# Fitting a minibinder to a DUF2868 protein

We begin with a helical minibinder of 68 residues that has no reliably defined seat on its target, a DUF2868 domain-containing protein from Gammaproteobacteria. Nothing here is measured: the complexes are predicted, and each effect on binding is judged from the computed interface.

Here is the target: MSGGDQAAGLRRWAETLAPDTAQAIIDDTATLTAVESTPTRVLMVVGLPGGDQASTTPVVEALQRWHAQGQRWVGDPLNWRVVPTQADSPHLAALVAQQRHWALWVGRDGEAFRRSYRLLKQLAEHGGPRRLLLVHPPLASRSGLLANLQQAAAGFLGFELWIVPANRREGQEA

And here is the starting binder: NEILDIMKRIVERQAEFAERNGLEAAASARSFLRELDEATDADVEDAKVEFNLLTNMFGHYVEELARQ

Structure prediction before any mutation:
Amino acid sequence: MSGGDQAAGLRRWAETLAPDTAQAIIDDTATLTAVESTPTRVLMVVGLPGGDQASTTPVVEALQRWHAQGQRWVGDPLNWRVVPTQADSPHLAALVAQQRHWALWVGRDGEAFRRSYRLLKQLAEHGGPRRLLLVHPPLASRSGLLANLQQAAAGFLGFELWIVPANRREGQEA
Amino acid sequence: NEILDIMKRIVERQAEFAERNGLEAAASARSFLRELDEATDADVEDAKVEFNLLTNMFGHYVEELARQ
């Protein structure tokens, strides 16, 4: 049995990484193996500083960190195409129909969690995704704040946010 | 609005604490204070959510200081 409900949500999100998940669900094991060799996967990211000109380096660094920590679903971090996306775009509904994998960037600064909650409000108002992976730098002792954001988003906005488990490392990583 | 006033007082104390201790959270507290000054009664329930997020963040900063 899985020990944590957070891990169940992340497994479900990771299972949608196959190229055509609707048609590939039946052959799940073989599809996951093939996904590890797939050259490109798209991740739509909301909340990166810089808007349309946002650097994607912080997201790639997070994927690299998780890959090094044993998160197999990441695969080769360089096979991800990270696409910065604005939370107030009038085209969010169309983007959601086209793209299945969405993330919310949560920064390290003292405004990060309130800013993230406000971005989720904008997503809800503009027909954005309702399921997002939280992507973030190492947070050290503040990792529990991700759960607070997750709970607030679920209770007040109807979002399903997934948190990559913090493992082996309790100390500062920045 | 009494609830808004209570939140403002608490957040101001948090900002002052953060400033005295050099915590980066000071800017977040001051930013939220400015927003509370502009808030109306219709904003109260949403402001409570953001207040809780800020207050939980401060709890973690205080715990970090206590370990040093």
């Amino acid at each position: 049995m899985s020990g944590g409900d957070q891990a169940a949500g992340l497994r479900r999100w990771a299972e949608t990484l196959a190229p055509d998940t609707a048609q590939a669900i039946i052959d799940d094991t073989a599809t996951l193996t093939a996904v590890e060799s797939t050259p490109t996967r798209v991740l739509m990211v909301v909340g990166l500083p810089g808007g349309d000109q946002a650097s994607t380096t912080p997201v790639v660094e997070a994927l690299q960190r998780w890959h090094a920590q044993g998160q197999r679903w990441v695969g080769d971090p360089l096979n991800w195409r990270v696409v910065p996306t604005q939370a107030d775009s009038p085209h969010l509904a169309a983007l959601v129909a086209q793209q299945r994998h969405w993330a919310l960037w949560v920064g390290r600064d003292g405004e990060a969690f309130r800013r993230s909650y406000r971005l989720l409000k904008q997503l809800a108002e503009h027909g954005g995704p309702r399921r997002l992976l939280l992507v973030h730098p190492p947070l050290a002792s503040r990792s529990g704040l991700l759960a607070n954001l997750q709970q607030a988003a679920a209770g007040f906005l109807g979002f399903e946010l997934w948190i990559v488990p913090a493992n082996r490392r309790e100390g500062q990583e920045a | 609005n009494e609830i808004l006033d209570i939140m403002k007082r608490i957040v101001e104390r948090q900002a002052e604490f953060a400033e005295r201790n050099g915590l980066e959270a000071a800017a977040s507290a001051r930013s939220f204070l400015r927003e509370l000054d502009e808030a109306t009664d219709a904003d109260v329930e949403d402001a409570k959510v953001e207040f809780n997020l800020l207050t939980n963040m401060f709890g973690h900063y205080v715990e970090e200081l206590a370990r040093q």

Each candidate edits the working design, meaning the best binder so far, and is compared with it.

## 1. L53→F/N56→L

We first try L53→F/N56→L in the binder's third helix, and predicted affinity decreases. A leucine becomes aromatic and a polar amide becomes hydrophobic. Neither binder has a dependable placement, so contacts cannot tell us why.

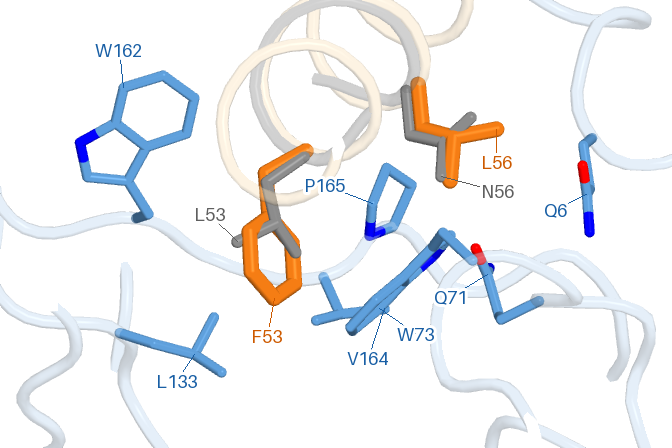
L53→F/N56→L near target W73, L133 and W162, with the old binder laid onto the new pose, old side chains gray, new ones orange and target residues blue. Throughout, dashed lines are the polar contacts of just the one model drawn; a bond that most other predictions lack is treated as absent in the text.

## 2. F32→E

F32→E, in the second helix, has a negative predicted effect. Trading an aromatic ring for a charge might cost packing, although the binder's position is too uncertain to confirm that.

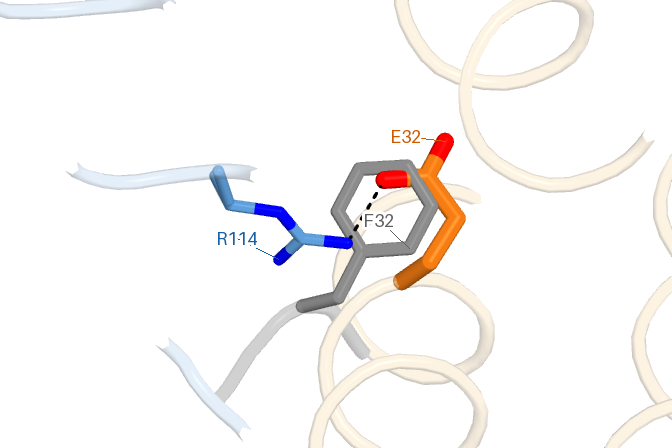
F32→E beside target R114.

## 3. E64→Q

With E64→Q, predicted affinity is essentially unchanged. The edit removes a charge late in the third helix while preserving size and polarity. The pose remains unresolved, and we keep glutamate.

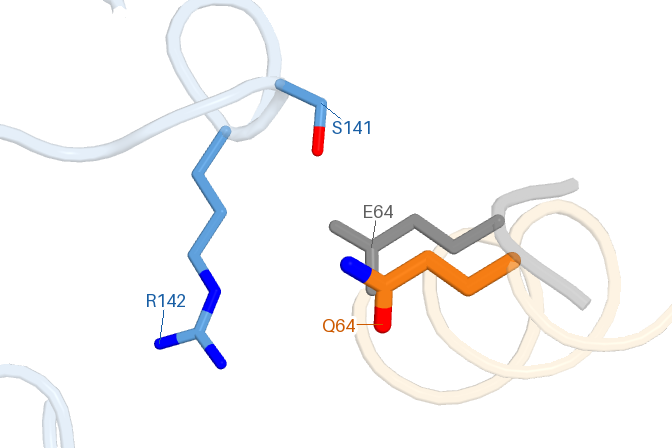
E64→Q with target S141 and R142.

## 4. S31→Q/E35→Y

Next comes S31→Q/E35→Y, and the predicted effect is negative. The second helix gains bulk and loses an acid, but without a trustworthy pose we have no structural explanation.

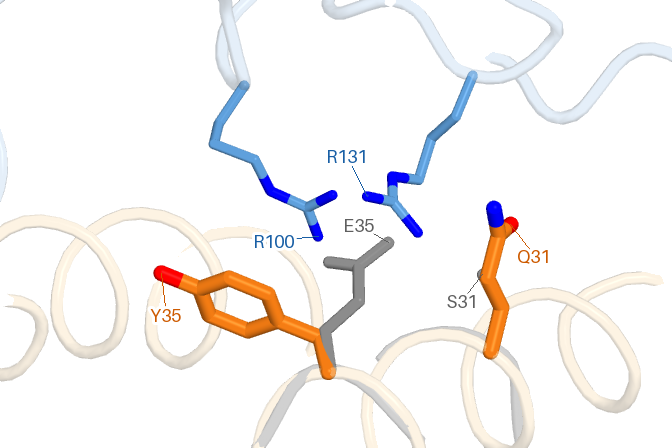
S31→Q/E35→Y near target R100 and R131, with the old binder laid onto the new pose.

## 5. A25→T

A25→T leaves predicted affinity about where it was. A branched, hydroxyl-bearing side chain in the second helix does not settle the binder's placement, and alanine stays.

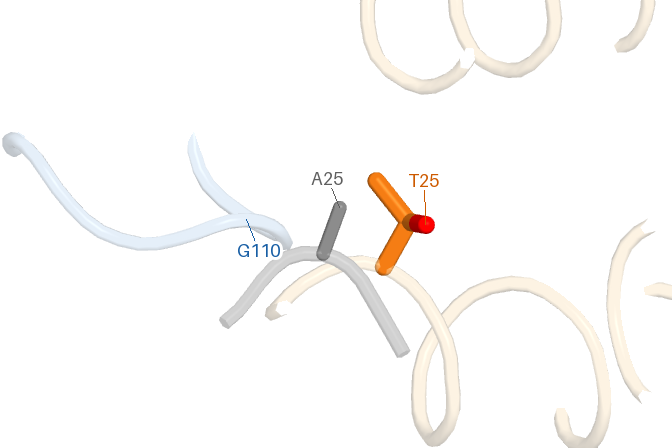
A25→T beside target G110.

## 6. E35→W/Y61→Q

For E35→W/Y61→Q, predicted affinity decreases. The second helix gains an aromatic side chain while the third loses one. The pose is still doubtful, and we cannot separate their effects.

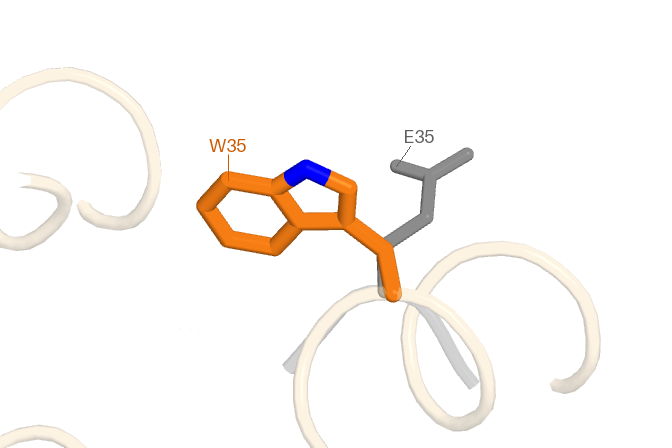
E35→W, with the old binder laid onto the new pose and no target residue close enough to draw.

## 7. S28→Y

The predicted effect of S28→Y is negative. Tyrosine needs far more room than this second-helix serine, though crowding is only a guess without a reliable pose. Our working design is still the starting sequence.

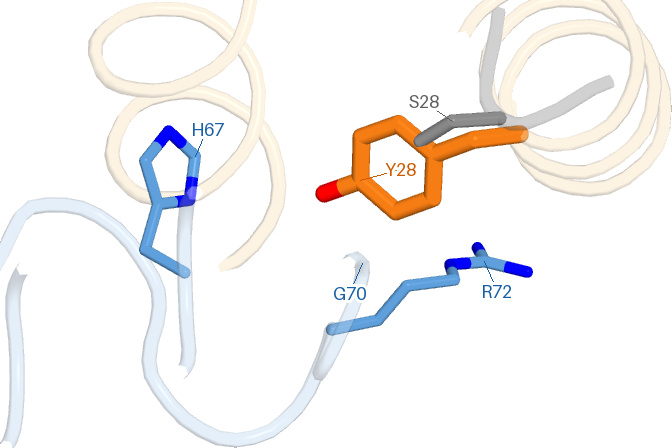
S28→Y near target H67, G70 and R72, with the old binder laid onto the new pose.

## 8. M57→Y/Y61→E

Now take M57→Y/Y61→E in the third helix: predicted affinity increases. For the first time, we have a pose we can interpret. Binder Y57 rests against target G110, F113 and L145, while binder E61 makes no consistent contact.

A broad ring plausibly suits this nonpolar patch, where a loop glycine meets helical side chains. Still, the edits arrive together, so neither earns the credit alone. We carry both forward.

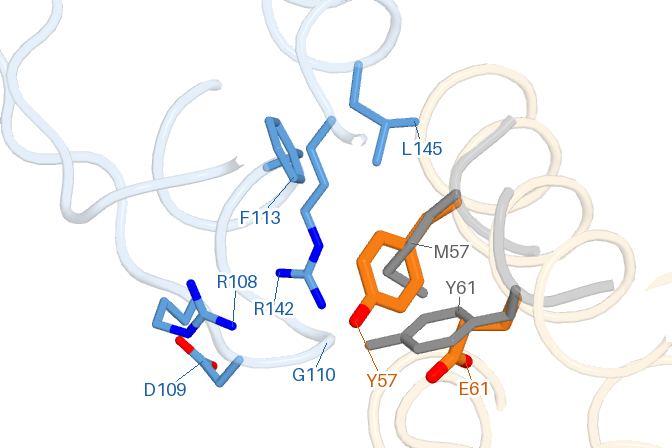
M57→Y/Y61→E with target G110, F113, R142 and L145.

## 9. E24→A

E24→A has a roughly neutral predicted effect. In the second helix, binder E24 hydrogen-bonds to the backbone of target G110, which alanine only grazes. That bond appears dispensable, but the edit offers no clear gain and we retain E24.

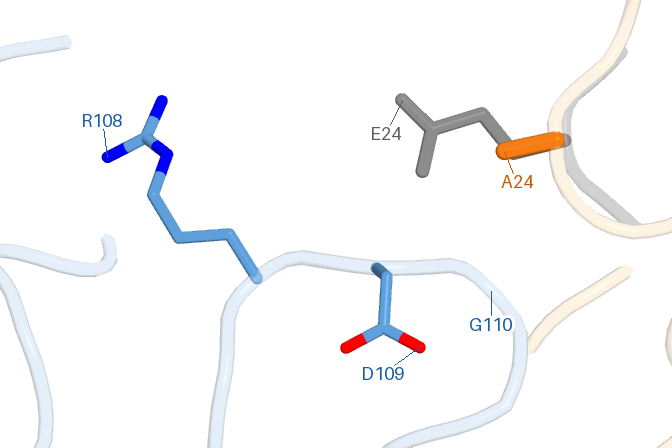
E24→A with target R108, D109 and G110.

## 10. L54→H

With L54→H in the third helix, predicted affinity increases sharply. Both leucine and histidine merely brush target R114, so the direct contact does not explain it.

Look instead at the neighbours. Binder S28 now packs against target G110, binder S31 hydrogen-bonds to target E111, and binder E50 leans on target R114. Meanwhile, hydrogen bonds disappear from binder E24 to G110 and from binder S28 to R114. Perhaps a more polar residue near the arginine lets the interface settle differently. H54 joins the working design.

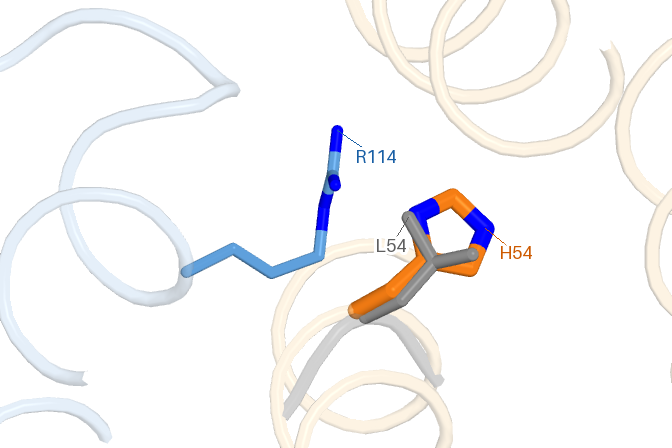
L54→H beside target R114.

## 11. D46→W/H60→N

D46→W/H60→N has a strongly negative predicted effect, and the pose becomes uncertain. In the working design, binder D46 packs and forms a salt bridge with target K121. Further along the third helix, H60 hydrogen-bonds to the backbone of target S141 and lies against target R142 and L145.

Tryptophan cannot supply the charge, and asparagine offers less packing surface than histidine. Either loss could unseat the helix.

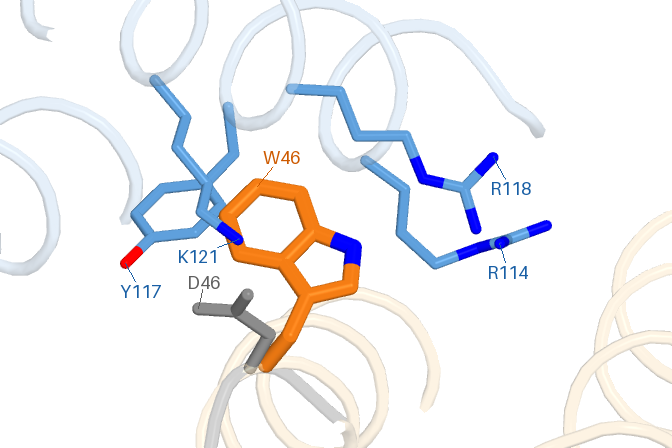
D46→W near target Y117, R118 and K121, with the candidate laid onto the earlier design's pose.

## 12. E50→I

For E50→I, the predicted effect is positive. The third-helix glutamate packs and forms salt bridges with target R114 and R118. Isoleucine gives up the charge pairing, keeps the packing and also reaches target Y117.

Why might that trade pay? Arginine has a hydrocarbon stem, and those stems beside a tyrosine ring may welcome a nonpolar partner. Elsewhere, binder S28 gains hydrogen bonds to target R114 and the G110 backbone, binder H60 packs against target S141, and binder L53 loses its packing with R114. We keep I50.

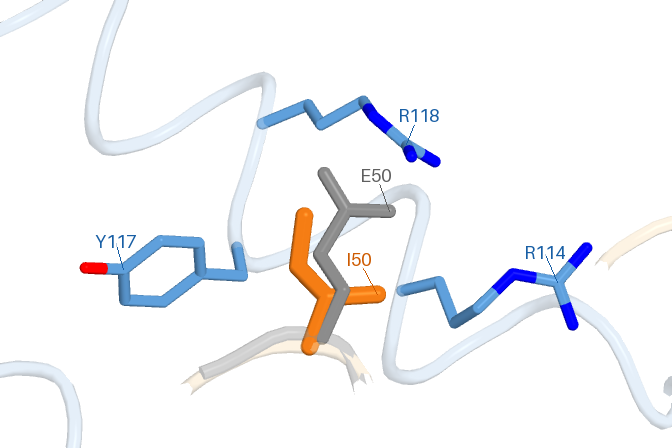
E50→I with target R114, Y117 and R118.

## 13. S28→T/L53→I

When we make S28→T/L53→I, predicted affinity decreases steeply. Binder T28 still touches target G110 but lacks serine's hydrogen bonds to G110 and R114. Binder I53 retains target F113 and Y117, while exchanging N148 and L149 for A152. A new hydrogen bond from binder N56 to target N148 does not compensate.

Both edits introduce branching next to the backbone, which may spoil a close fit on a helix. We cannot say which matters more.

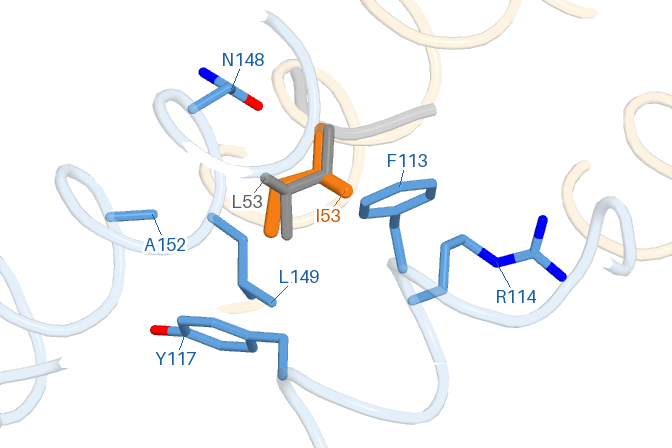
L53→I among target F113, Y117, N148, L149 and A152.

## 14. V49→L

V49→L brings a large decrease in predicted affinity. The third-helix valine nestles against target Y117 and F156, whereas the leucine candidate has no dependable placement. Both residues are hydrophobic, so size or shape is the likely problem.

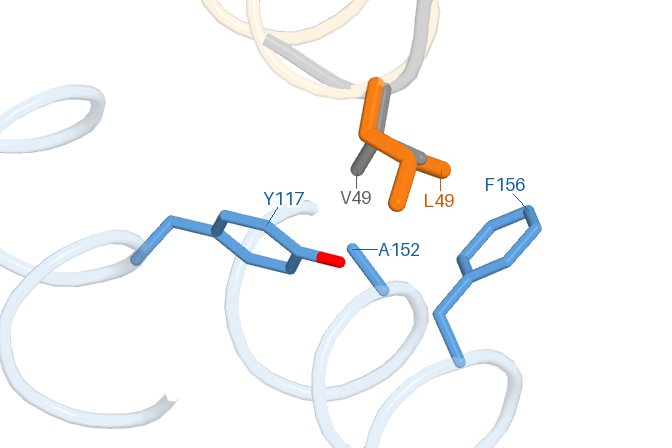
V49→L near target Y117, A152 and F156, with the candidate laid onto the earlier design's pose.

## 15. N56→Q/Y57→E

The predicted effect of N56→Q/Y57→E is heavily negative. Binder Q56 preserves asparagine's packing with target N148 and adds a hydrogen bond. Binder E57 touches target F113 but abandons tyrosine's contacts with G110 and L145.

E57 also forms a salt bridge with target R142, while binder E61 loses the one it makes there in the working design. The pair thus seems to sacrifice aromatic packing just to relocate a charge pair, though neither edit is tested alone.

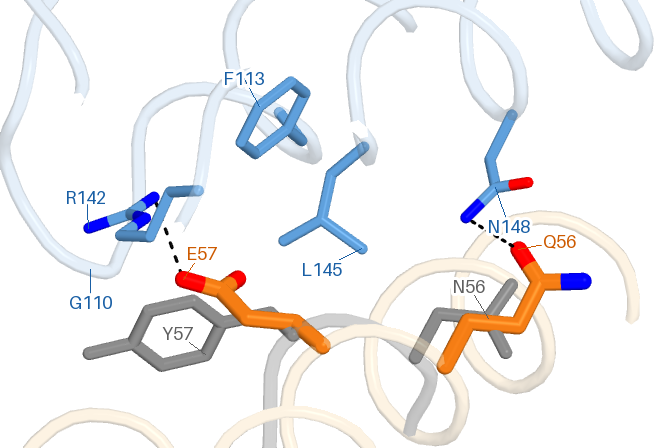
N56→Q/Y57→E with target G110, F113, R142, L145 and N148.

## 16. E64→M

With E64→M, predicted affinity decreases. Binder E64 hydrogen-bonds to target S141, which methionine scarcely reaches. Polarity may matter more than charge here, since glutamine was tolerated earlier, albeit in a binder with no settled pose.

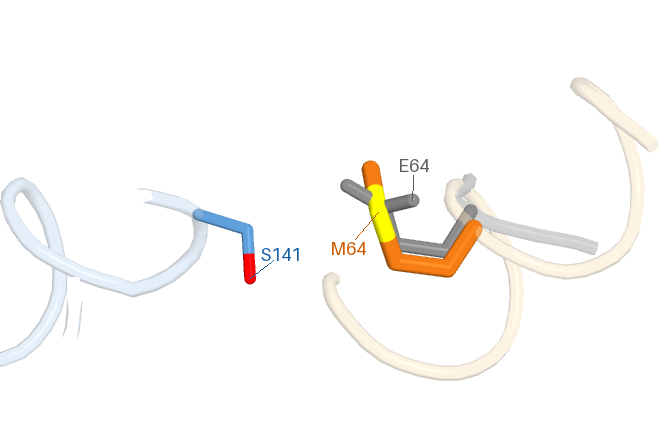
E64→M beside target S141.

## 17. D46→G/E61→Q

For D46→G/E61→Q, predicted affinity decreases greatly, and the binder can no longer be placed reliably. The edits remove the acids that pair with target K121 and R142, respectively, and glycine may also loosen the helix. Both candidates that replace D46 fare badly, but each carries another edit, so its importance remains an inference.

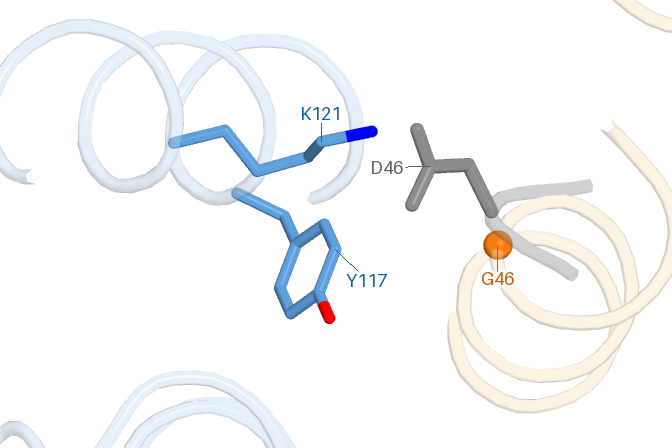
D46→G with target Y117 and K121.

## What this target wants

The best design overall carries E50→I/L54→H/M57→Y/Y61→E. Its predicted affinity is far above that of the start, and its interface is modelled with confidence.

Its sequence is: NEILDIMKRIVERQAEFAERNGLEAAASARSFLRELDEATDADVEDAKVIFNLHTNYFGHEVEELARQ

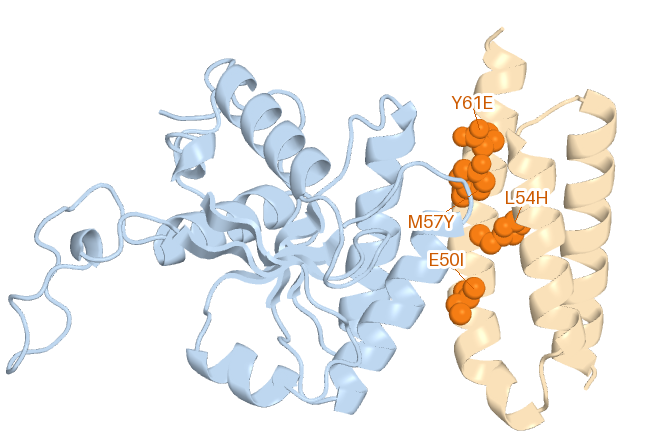
The whole final complex, with the target pale blue, the binder pale orange and side chains that differ from the start as orange spheres.

The predictions favor a nonpolar stripe along the binder's third helix. Compact V49 meets target Y117 and F156, I50 meets target R114, Y117 and R118, L53 meets target F113, Y117, N148 and L149, and aromatic Y57 covers target G110 and L145. Beside this stripe, histidine is preferred to leucine at binder position 54, despite little direct contact.

Around it, the favored design supplies polar partners. Binder acids D46 and E61 pair with target K121 and R142, while binder H60 and E64 hydrogen-bond to target S141. From the second helix, small S28 and S31 hydrogen-bond around target G110, E111 and R114. Binder F32 rests on R114, and binder E35 pairs with target R114 and R118.

The predictions discourage leucine at binder position 49 and methionine at 64. With less certainty, because the edits come in pairs, they warn against branching next to the backbone at 28 and 53, losing the rings at 57 and 60, and removing the acids at 46 and 61. Above all, they favor closely fitted nonpolar side chains at the centre, even where a salt bridge is available, with charges and hydrogen bonds around the rim.